Side-chain substitutions in a minibinder for a Nocardia phosphotransferase

The target is a phosphotransferase from Nocardia, and the sequence used here may be a single domain of it. Its binding site spans strands, helices and loops, where hydrophobic side chains lie among charged groups and exposed backbone.

Target sequence: MRNLDQLAGPETRWLAWAEGETLLHTDLRPDNLLVTAGGTVVVVDWAWPCRGAAWVDLAFLAPAIAGAGIDPDPILADQPTTRDLDPVAVDSLLCAMVGYWATQSRLPGPPRSPGLRAYQARAAQTSLTWLKSRTGRS

Starting binder, 82 residues: MSRKERVLFKAIDLVSNPENREEKLKTLGKALMISDEYSSPSFRELSSSSESLGGVPPDILKKALKYKEEYKGEDFGLEFIQ

The predicted pose of the binder on its target:
Amino acid sequence: MRNLDQLAGPETRWLAWAEGETLLHTDLRPDNLLVTAGGTVVVVDWAWPCRGAAWVDLAFLAPAIAGAGIDPDPILADQPTTRDLDPVAVDSLLCAMVGYWATQSRLPGPPRSPGLRAYQARAAQTSLTWLKSRTGRS
Amino acid sequence: MSRKERVLFKAIDLVSNPENREEKLKTLGKALMISDEYSSPSFRELSSSSESLGGVPPDILKKALKYKEEYKGEDFGLEFIQ
């Protein structure tokens, strides 16, 4: 088990807001979104589901939003799960996600998801740019 | 608005709007049905592999499995948003 000094780092602060009863997917990205003929969205590849705070899945999706050229900050400000959330929570989770994706993007690509490493590299860069923008605004 | 952008906004609403809690659970049921048609284990193995589903609480998993059965045999016309 990690000691308290590691939990105090900027990438771990989000854990203070992580508890909740919401079903979380925790790997939301475009490759895991399917569209039905009726135009609704189905989320697939539930490899890491858990129970937690509702805002976490939106935060996981936000780098894909940024990568599509859409500013995630107004969206976070508008949604019920994030509009009253301390911005440190999202910033801390972004810190953790940037580090994880940057590290993972250097690994060999899995056969089942040949585009995964390229997505992780882009998501890391997009998230880092967005995180710098957020901390410069606050 | 592009097709990709429209789907992203639908996903945002799905995960962040409290009114869509049940729909998110239904989408887990759909995902389990899709997986089952190609390679998925029996219900008993899914119960045993709830640990492999990353700790989905048993009460939530039971509801998702009910939706899975409701969707059995349906063709949703699925496409990735690529």
């Amino acid at each position: 088990m990690r000691n308290l000094d590691q939990l105090a780092g900027p990438e771990t602060r989000w854990l203070a807001w992580a508890e909740g009863e919401t079903l979380l997917h925790t790997d939301l990205r475009p490759d895991n979104l399917l569209v039905t003929a009726g135009g609704t969205v189905v989320v697939v590849d539930w490899a890491w589901p858990c129970r937690g705070a509702a805002w976490v899945d939106l935060a996981f999706l936000a780098p894909a939003i940024a990568g599509a050229g859409i500013d995630p900050d107004p969206i976070l400000a508008d949604q019920p799960t994030t509009r009253d959330l301390d911005p440190v929570a999202v910033d801390s989770l972004l810190c953790a996600m940037v580090g994880y994706w940057a590290t993972q993007s250097r690994l060999p690509g899995p056969p089942r998801s040949p585009g995964l490493r390229a997505y992780q590299a882009r998501a890391a860069q997009t998230s880092l740019t967005w995180l710098k923008s957020r901390t410069g605004r606050s | 608005m592009s097709r990709k952008e429209r789907v992203l906004f639908k996903a945002i609403d799905l995960v962040s709007n409290p009114e869509n809690r049940e729909e998110k659970l239904k989408t887990l049921g759909k995902a389990l049905m899709i997986s089952d048609e190609y390679s998925s284990p029996s219900f008993r193995e899914l119960s045993s592999s709830s640990e492999s589903l990353g700790g989905v609480p048993p009460d939530i998993l039971k509801k998702a499995l009910k939706y899975k059965e409701e969707y059995k045999g349906e063709d949703f016309g699925l496409e990735f948003i690529q």

All structures and changes in binding described here come from computation, with nothing measured. Each variant is made from the best design so far and compared with it. Residues belong to the binder unless they are marked as the target's.

Q: What does isoleucine in place of Leu25, in the second helix, do?

A: The predicted effect is strongly positive, and Ile25 is carried forward. Either side chain only grazes target Leu23, so direct contact does not explain the gain. Elsewhere, Phe43 now rests against target Leu34, and Ser48 hydrogen-bonds to the backbone of target Trp46. The new branching may subtly change how the binder settles.

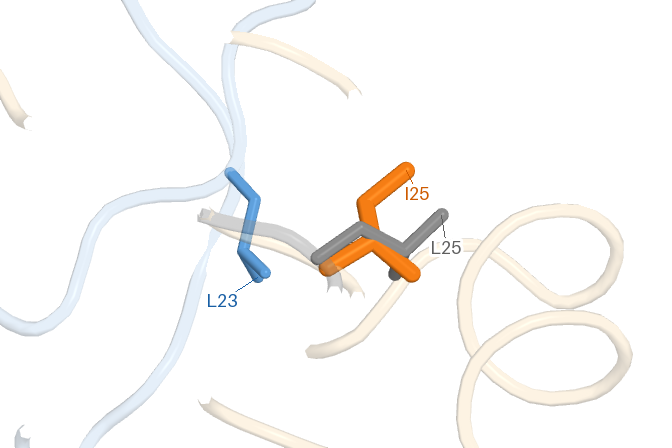
Isoleucine in place of Leu25 beside target Leu23, with the old side chain gray, the new one orange and the target blue. Only one of the repeated predictions is pictured each time, with dashes for its possible hydrogen bonds; some don't hold up in repeat predictions, and the text doesn't count them.

Q: What about leucine in place of Phe76, in the C-terminal loop?

A: The predicted effect is neutral, so Phe76 stays. Leucine keeps the backbone hydrogen bond to target Ala37 but gives up the ring's contact with target Thr36, and the Ser48 hydrogen bond also goes. Neither lost interaction seems essential.

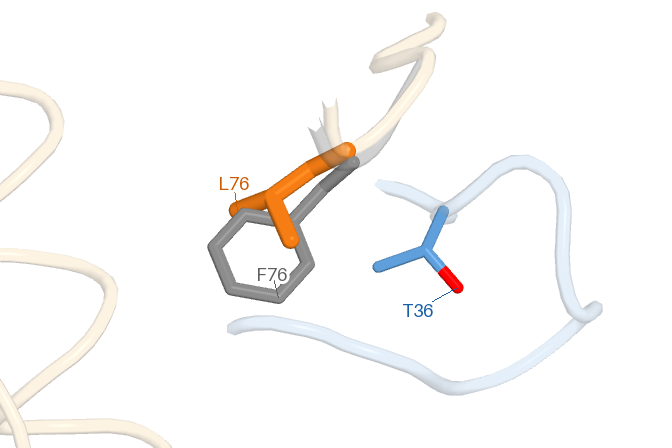
Leucine in place of Phe76, near target Thr36.

Q: How does the design fare with alanine in place of Ile34 and tyrosine in place of Gly55?

A: It is far less likely to bind, by the model, and both are dropped. Ile34, in the second helix, lightly touches target Val42 and Val44, while Gly55, in a loop, skims target Pro49, Cys50 and Arg51. The variant cannot be placed reliably on the target. Tyrosine may crowd the loop, but the alanine could also be responsible.

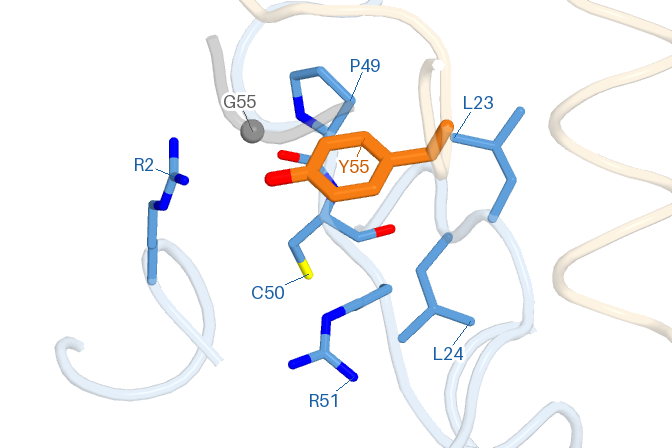
Tyrosine in place of Gly55, laid onto the earlier design's pose, near target Leu23, Pro49, Cys50 and Arg51.

Q: What follows from methionine in place of Leu78, in the C-terminal loop?

A: Predicted binding is about the same, and Leu78 stays. Methionine keeps leucine's contacts with target Leu34 and Thr36 and also reaches target Val42. The Phe43 contact and Ser48 hydrogen bond disappear, perhaps offsetting the longer reach.

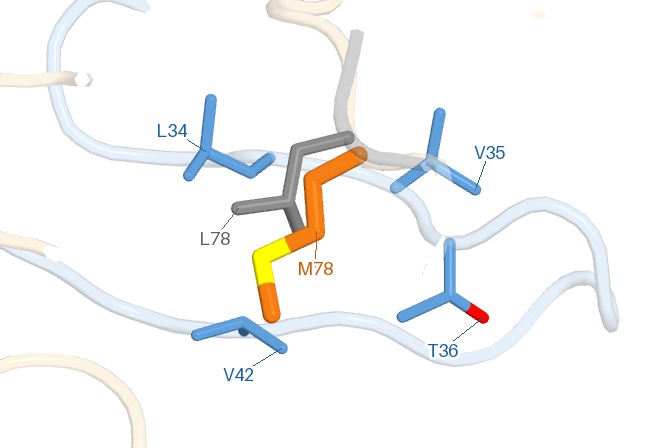
Methionine in place of Leu78, with target Leu34, Val35, Thr36 and Val42.

Q: What happens with phenylalanine in place of Thr27 and tyrosine in place of Ser48?

A: The predicted effect is strongly negative, and neither is kept. Thr27, in the second helix, hydrogen-bonds to the backbone of target Val43, and Ser48, in a loop, does likewise with target Trp46. No dependable bound arrangement emerges for the variant. Large rings probably fit poorly where small hydroxyl groups approach the backbone, though the two effects cannot be separated.

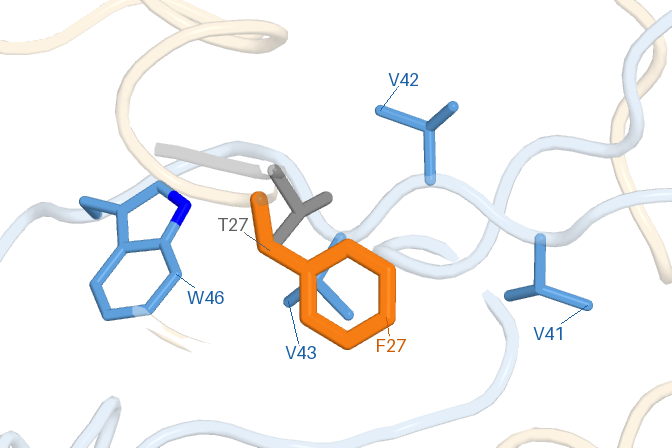
Phenylalanine in place of Thr27, with target Val41, Val42, Val43 and Trp46.

Q: In the first helix, what comes of methionine in place of Ala11 and threonine in place of Ser16?

A: By the model, binding becomes much less likely, so the pair is set aside. Ala11 sits against target Leu33, and methionine adds target Leu28, Val41 and Val43. Ser16 touches target Gln79, while threonine also hydrogen-bonds to it and reaches target Leu58 and Thr81. However, Lys10, Pro18 and Phe43 lose their packing against target Gly39, Pro80 and Leu34, respectively. Added bulk may gain local contacts at the expense of the wider fit.

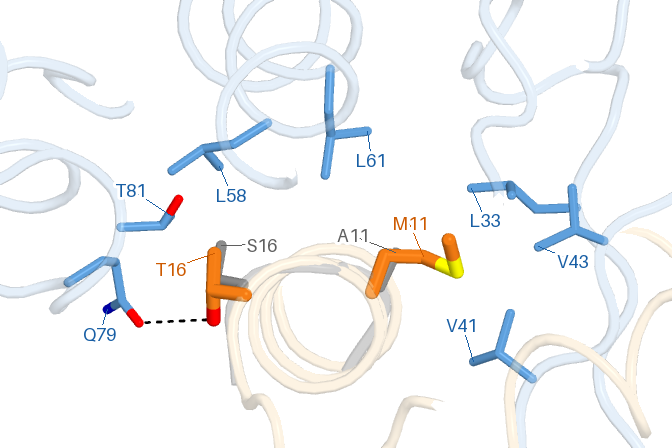
Methionine in place of Ala11 and threonine in place of Ser16, with target Leu33, Val41, Val43, Leu58, Gln79 and Thr81.

Q: What is the effect of lysine in place of Leu53, a loop residue?

A: The predicted effect is large and negative, so Leu53 remains. Leucine only brushes target Pro49, and lysine makes no consistent contact. Leu28 loses target Leu23, Phe43 trades target Leu34 for target Pro49, and the Ser48 hydrogen bond goes. The leucine may help organize the binder in a way that a charged side chain cannot.

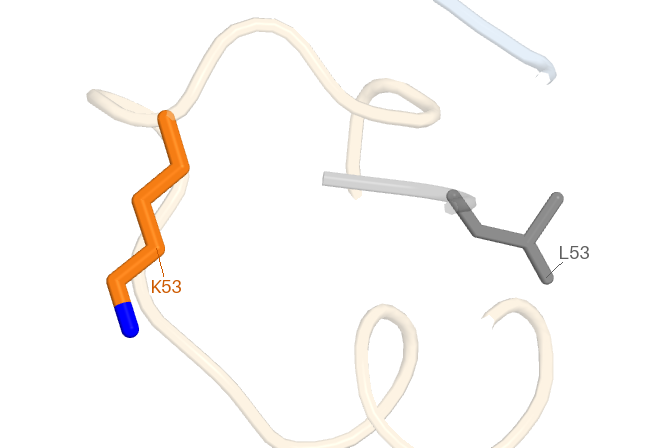
Lysine in place of Leu53, with the old binder laid onto the new pose and no target residue close enough to draw.

Q: How about valine in place of Ile12, with asparagine in place of Gln82?

A: This variant is more likely to bind, by the model, and becomes the best design so far. In the first helix, Val12 stays against target Leu58, Ile75 and Gln79 but no longer reaches target Ile65. At the chain's end, Asn82 hydrogen-bonds to target Asp31, which Gln82 scarcely touches in the design it replaces. The shorter amide may be better placed, although either substitution could supply the gain.

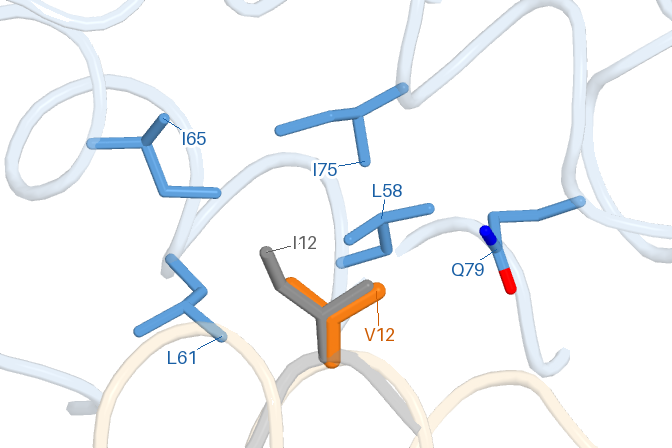
Valine in place of Ile12, with target Leu58, Leu61, Ile65, Ile75 and Gln79.

Q: What does methionine in place of Val56 do?

A: Its predicted effect is strongly negative, and Val56 is retained. From its loop, valine nestles against target Leu23 and Pro49, whereas the methionine variant has no trustworthy modelled position. Both residues are hydrophobic, which suggests that valine's compact shape matters.

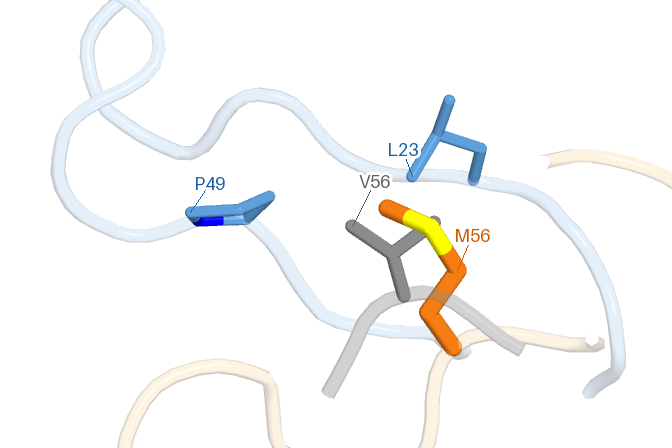
Methionine in place of Val56, beside target Leu23 and Pro49.

Q: And methionine in place of Leu28, in the second helix?

A: The model makes this variant far less likely to bind, so Leu28 stays. Methionine preserves the contacts with target Leu23 and Trp46 and adds target Pro49, while Gly77 loses its backbone hydrogen bond to target Ala37. These small changes do not readily explain so large a drop, though a more flexible side chain may cost more to hold in place.

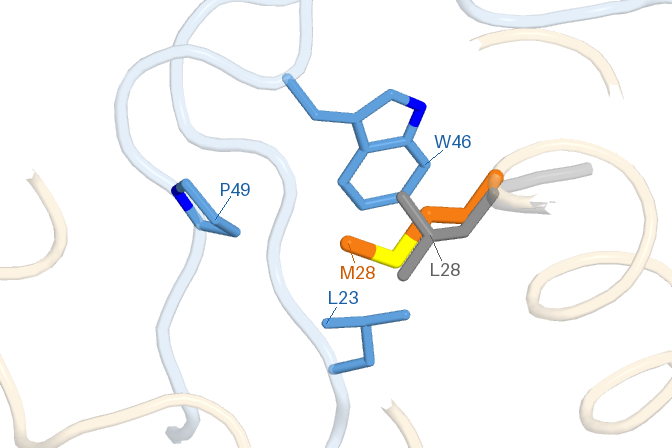
Methionine in place of Leu28, with target Leu23, Trp46 and Pro49.

Q: What results from leucine in place of Ala31 and alanine in place of Leu78?

A: A strongly negative effect is predicted, and both are discarded. Ala31, in the second helix, lies against target Val44, and Leu78 covers target Leu34 and Thr36. Where the variant would sit is uncertain. Leucine could overfill a tight spot, alanine could leave a hydrophobic patch uncovered, or both.

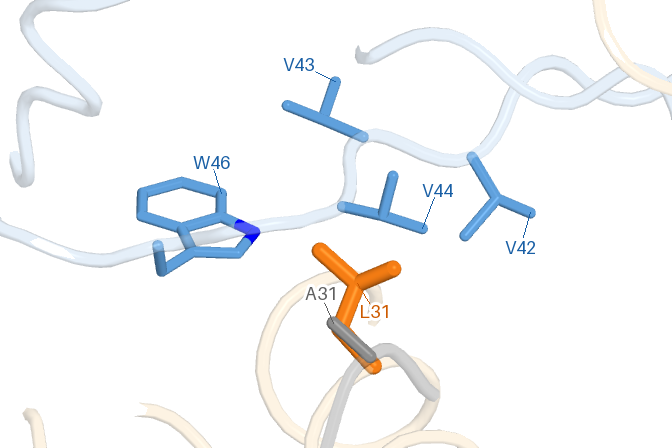
Leucine in place of Ala31, with target Val42, Val43, Val44 and Trp46.

Q: How does threonine in place of Ile60, in the fourth helix, fare?

A: Binding is much less likely, by the model, and Ile60 remains. Both residues touch target Leu23, but with threonine the binder shifts. Leu14 and Thr27 lose their packing against target Val41 and Val43, respectively, and the Gly77 hydrogen bond goes. A smaller, more polar side chain probably seats less well on this hydrophobic surface.

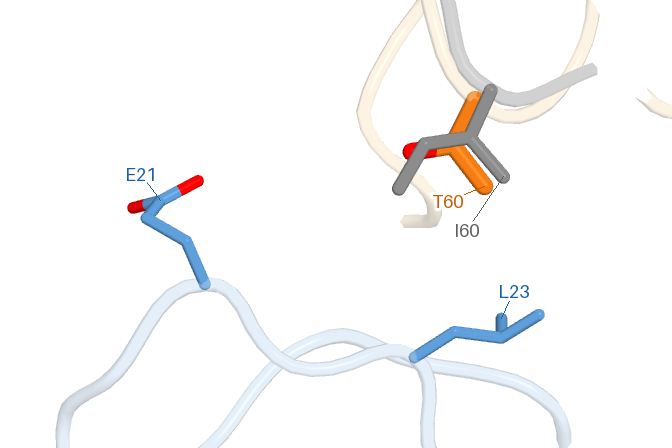
Threonine in place of Ile60, near target Glu21 and Leu23.

Q: In the second helix, what about arginine in place of Lys24 and asparagine in place of Thr27?

A: The predicted effect is strongly negative, so neither goes forward. Lys24 forms a salt bridge with target Asp57, hydrogen-bonds to the backbone of target Leu23 and leans on target Trp46. Arginine exchanges all this for contact with target Thr22. Asn27 keeps the hydrogen bond to the backbone of target Val43, but its packing moves from that residue to target Val42, and Leu14 loses target Val41. Preserving a charge or a hydrogen bond apparently does not guarantee the fit, though neither substitution can be singled out.

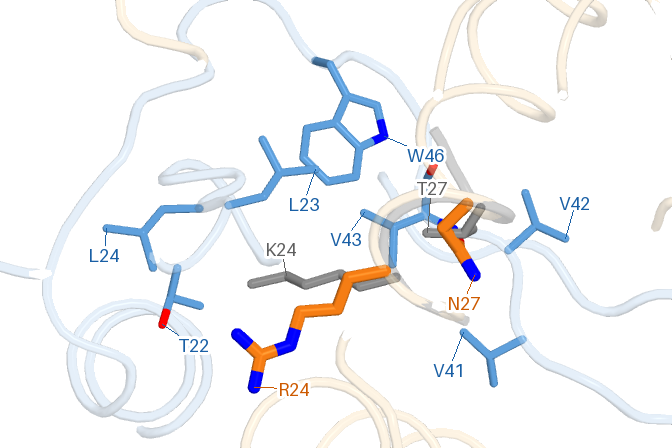
Arginine in place of Lys24 and asparagine in place of Thr27, with target Thr22, Leu23, Val42, Val43 and Trp46.

Q: What happens with glycine in place of Ser16?

A: The prediction hardly changes, and Ser16 stays. Serine touches and hydrogen-bonds to target Gln79, whereas glycine bonds through its backbone to target Thr81. Val12, Val15 and Pro18 gain contacts with target Ile65, Leu28 and Thr81, respectively. A closer approach may make up for the missing side chain.

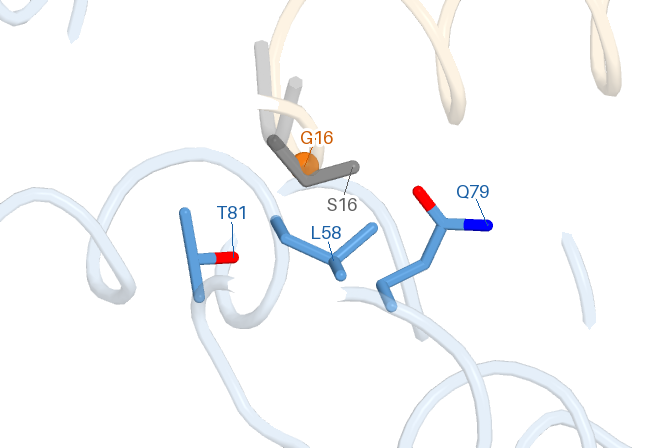
Glycine in place of Ser16, with target Leu58, Gln79 and Thr81.

Q: With Val12 and Asn82 now present, what does methionine in place of Leu78 do?

A: Here the predicted effect is strongly negative, and Leu78 is kept. Methionine again adds target Val42 to the contacts with target Leu34 and Thr36, but now Val7 and Leu14 both lose target Val41. Since this substitution is neutral in the earlier design, its cost may depend on how the first helix sits.

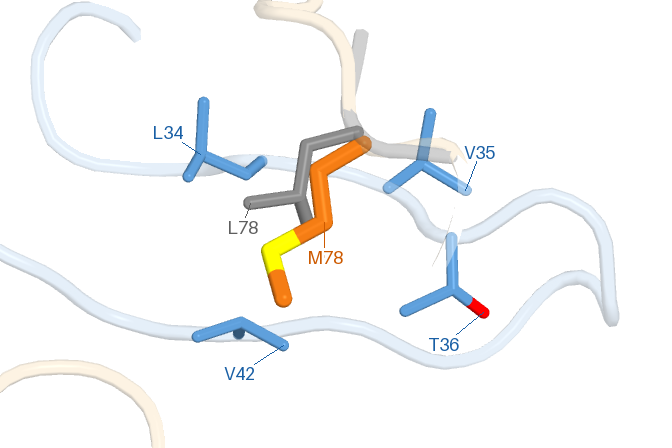
Methionine in place of Leu78, beside target Leu34, Val35, Thr36 and Val42.

Q: What comes of valine in place of Lys24 and arginine in place of Phe80?

A: The predicted effect is positive, and both are carried forward. Val24 gives up lysine's salt bridge, hydrogen bond and contact with target Trp46, and rests against target Leu23. In the C-terminal loop, Arg80 only grazes target Leu34, which Phe80 lies against. Ser16 also loses its hydrogen bond to target Gln79, and Leu28 its contact with target Leu23. These changes are mostly losses and do not explain the gain. Valine may avoid the cost of burying a charge, or arginine may suit an exposed position.

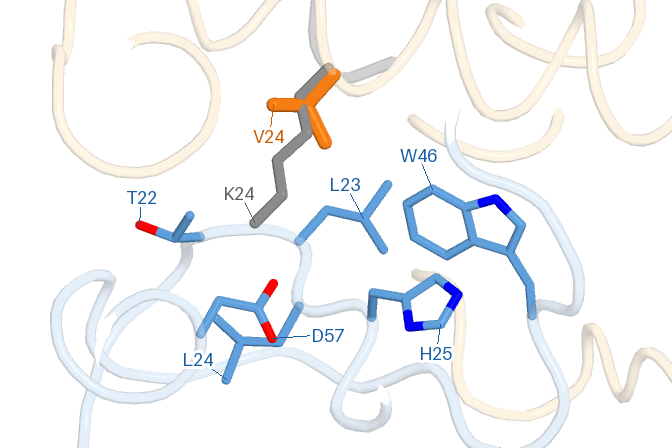
Valine in place of Lys24, with target Thr22, Leu23, Trp46 and Asp57.

Q: What is the effect of isoleucine in place of both Phe9 and Glu51?

A: The variant is about as likely to bind, by the model, and is not adopted. In the first helix, Ile9 has only slight contact with target Ile70 and Ile75, where the ring of Phe9 rests. In a loop, Ile51 keeps glutamate's contact with target Trp46 but loses target Asp45. Thr27 gains target Trp46, and Lys10 loses its packing against target Gly39. Removing a negative charge near an aspartate might balance the lost packing.

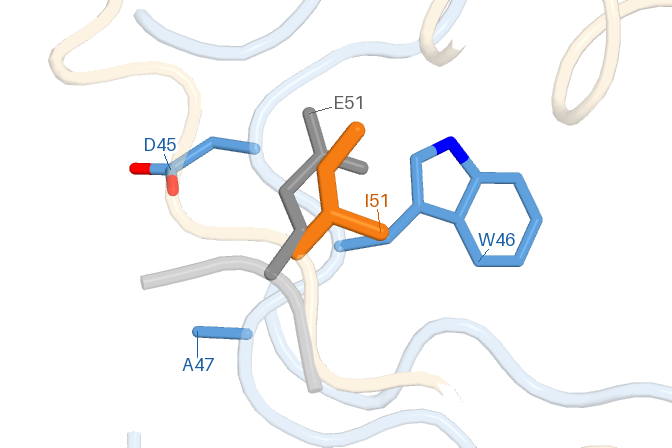
Isoleucine in place of Glu51, with target Asp45, Trp46 and Ala47.

The best design overall carries Val12, Val24, Ile25, Arg80 and Asn82. By the model, it is far more likely to bind than the starting design, and its interface is predicted with confidence.

Final sequence: MSRKERVLFKAVDLVSNPENREEVIKTLGKALMISDEYSSPSFRELSSSSESLGGVPPDILKKALKYKEEYKGEDFGLERIN

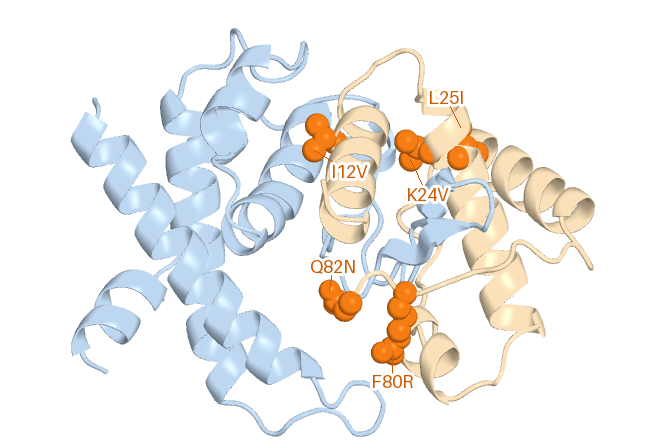
The whole final complex, with the target pale blue, the binder pale orange and the side chains that differ from the start as orange spheres.

Against this target, the predictions favor closely fitted hydrophobic side chains supported by hydrogen bonds to the target's backbone. In the first helix, small Ala11 meets target Leu33, while Val12 and Val15 cover target Leu58. Branched, nonpolar Val24, Val56 and Ile60 gather around target Leu23. In the second helix, Leu28 meets target Trp46, small Ala31 meets target Val44, and Thr27 bonds to the backbone of target Val43. The C-terminal loop lays Leu78 over target Leu34 and Thr36, pairs its backbone with target Val35 and Ala37, and ends with Asn82 bonded to target Asp31.

The predictions also favor isoleucine over leucine at binder position 25 and leucine over lysine at 53, although both positions hardly contact the target. They tolerate glycine at 16 and leucine at 76, and do not require a salt bridge from 24. They argue against methionine at 28, 56 and, depending on the background, 78, and against threonine at 60. Added bulk at 11, 27, 31, 48 and 55 also looks risky, though that evidence comes only from paired substitutions. Throughout, the predictions favor preserving the overall fit above adding contacts at a single residue.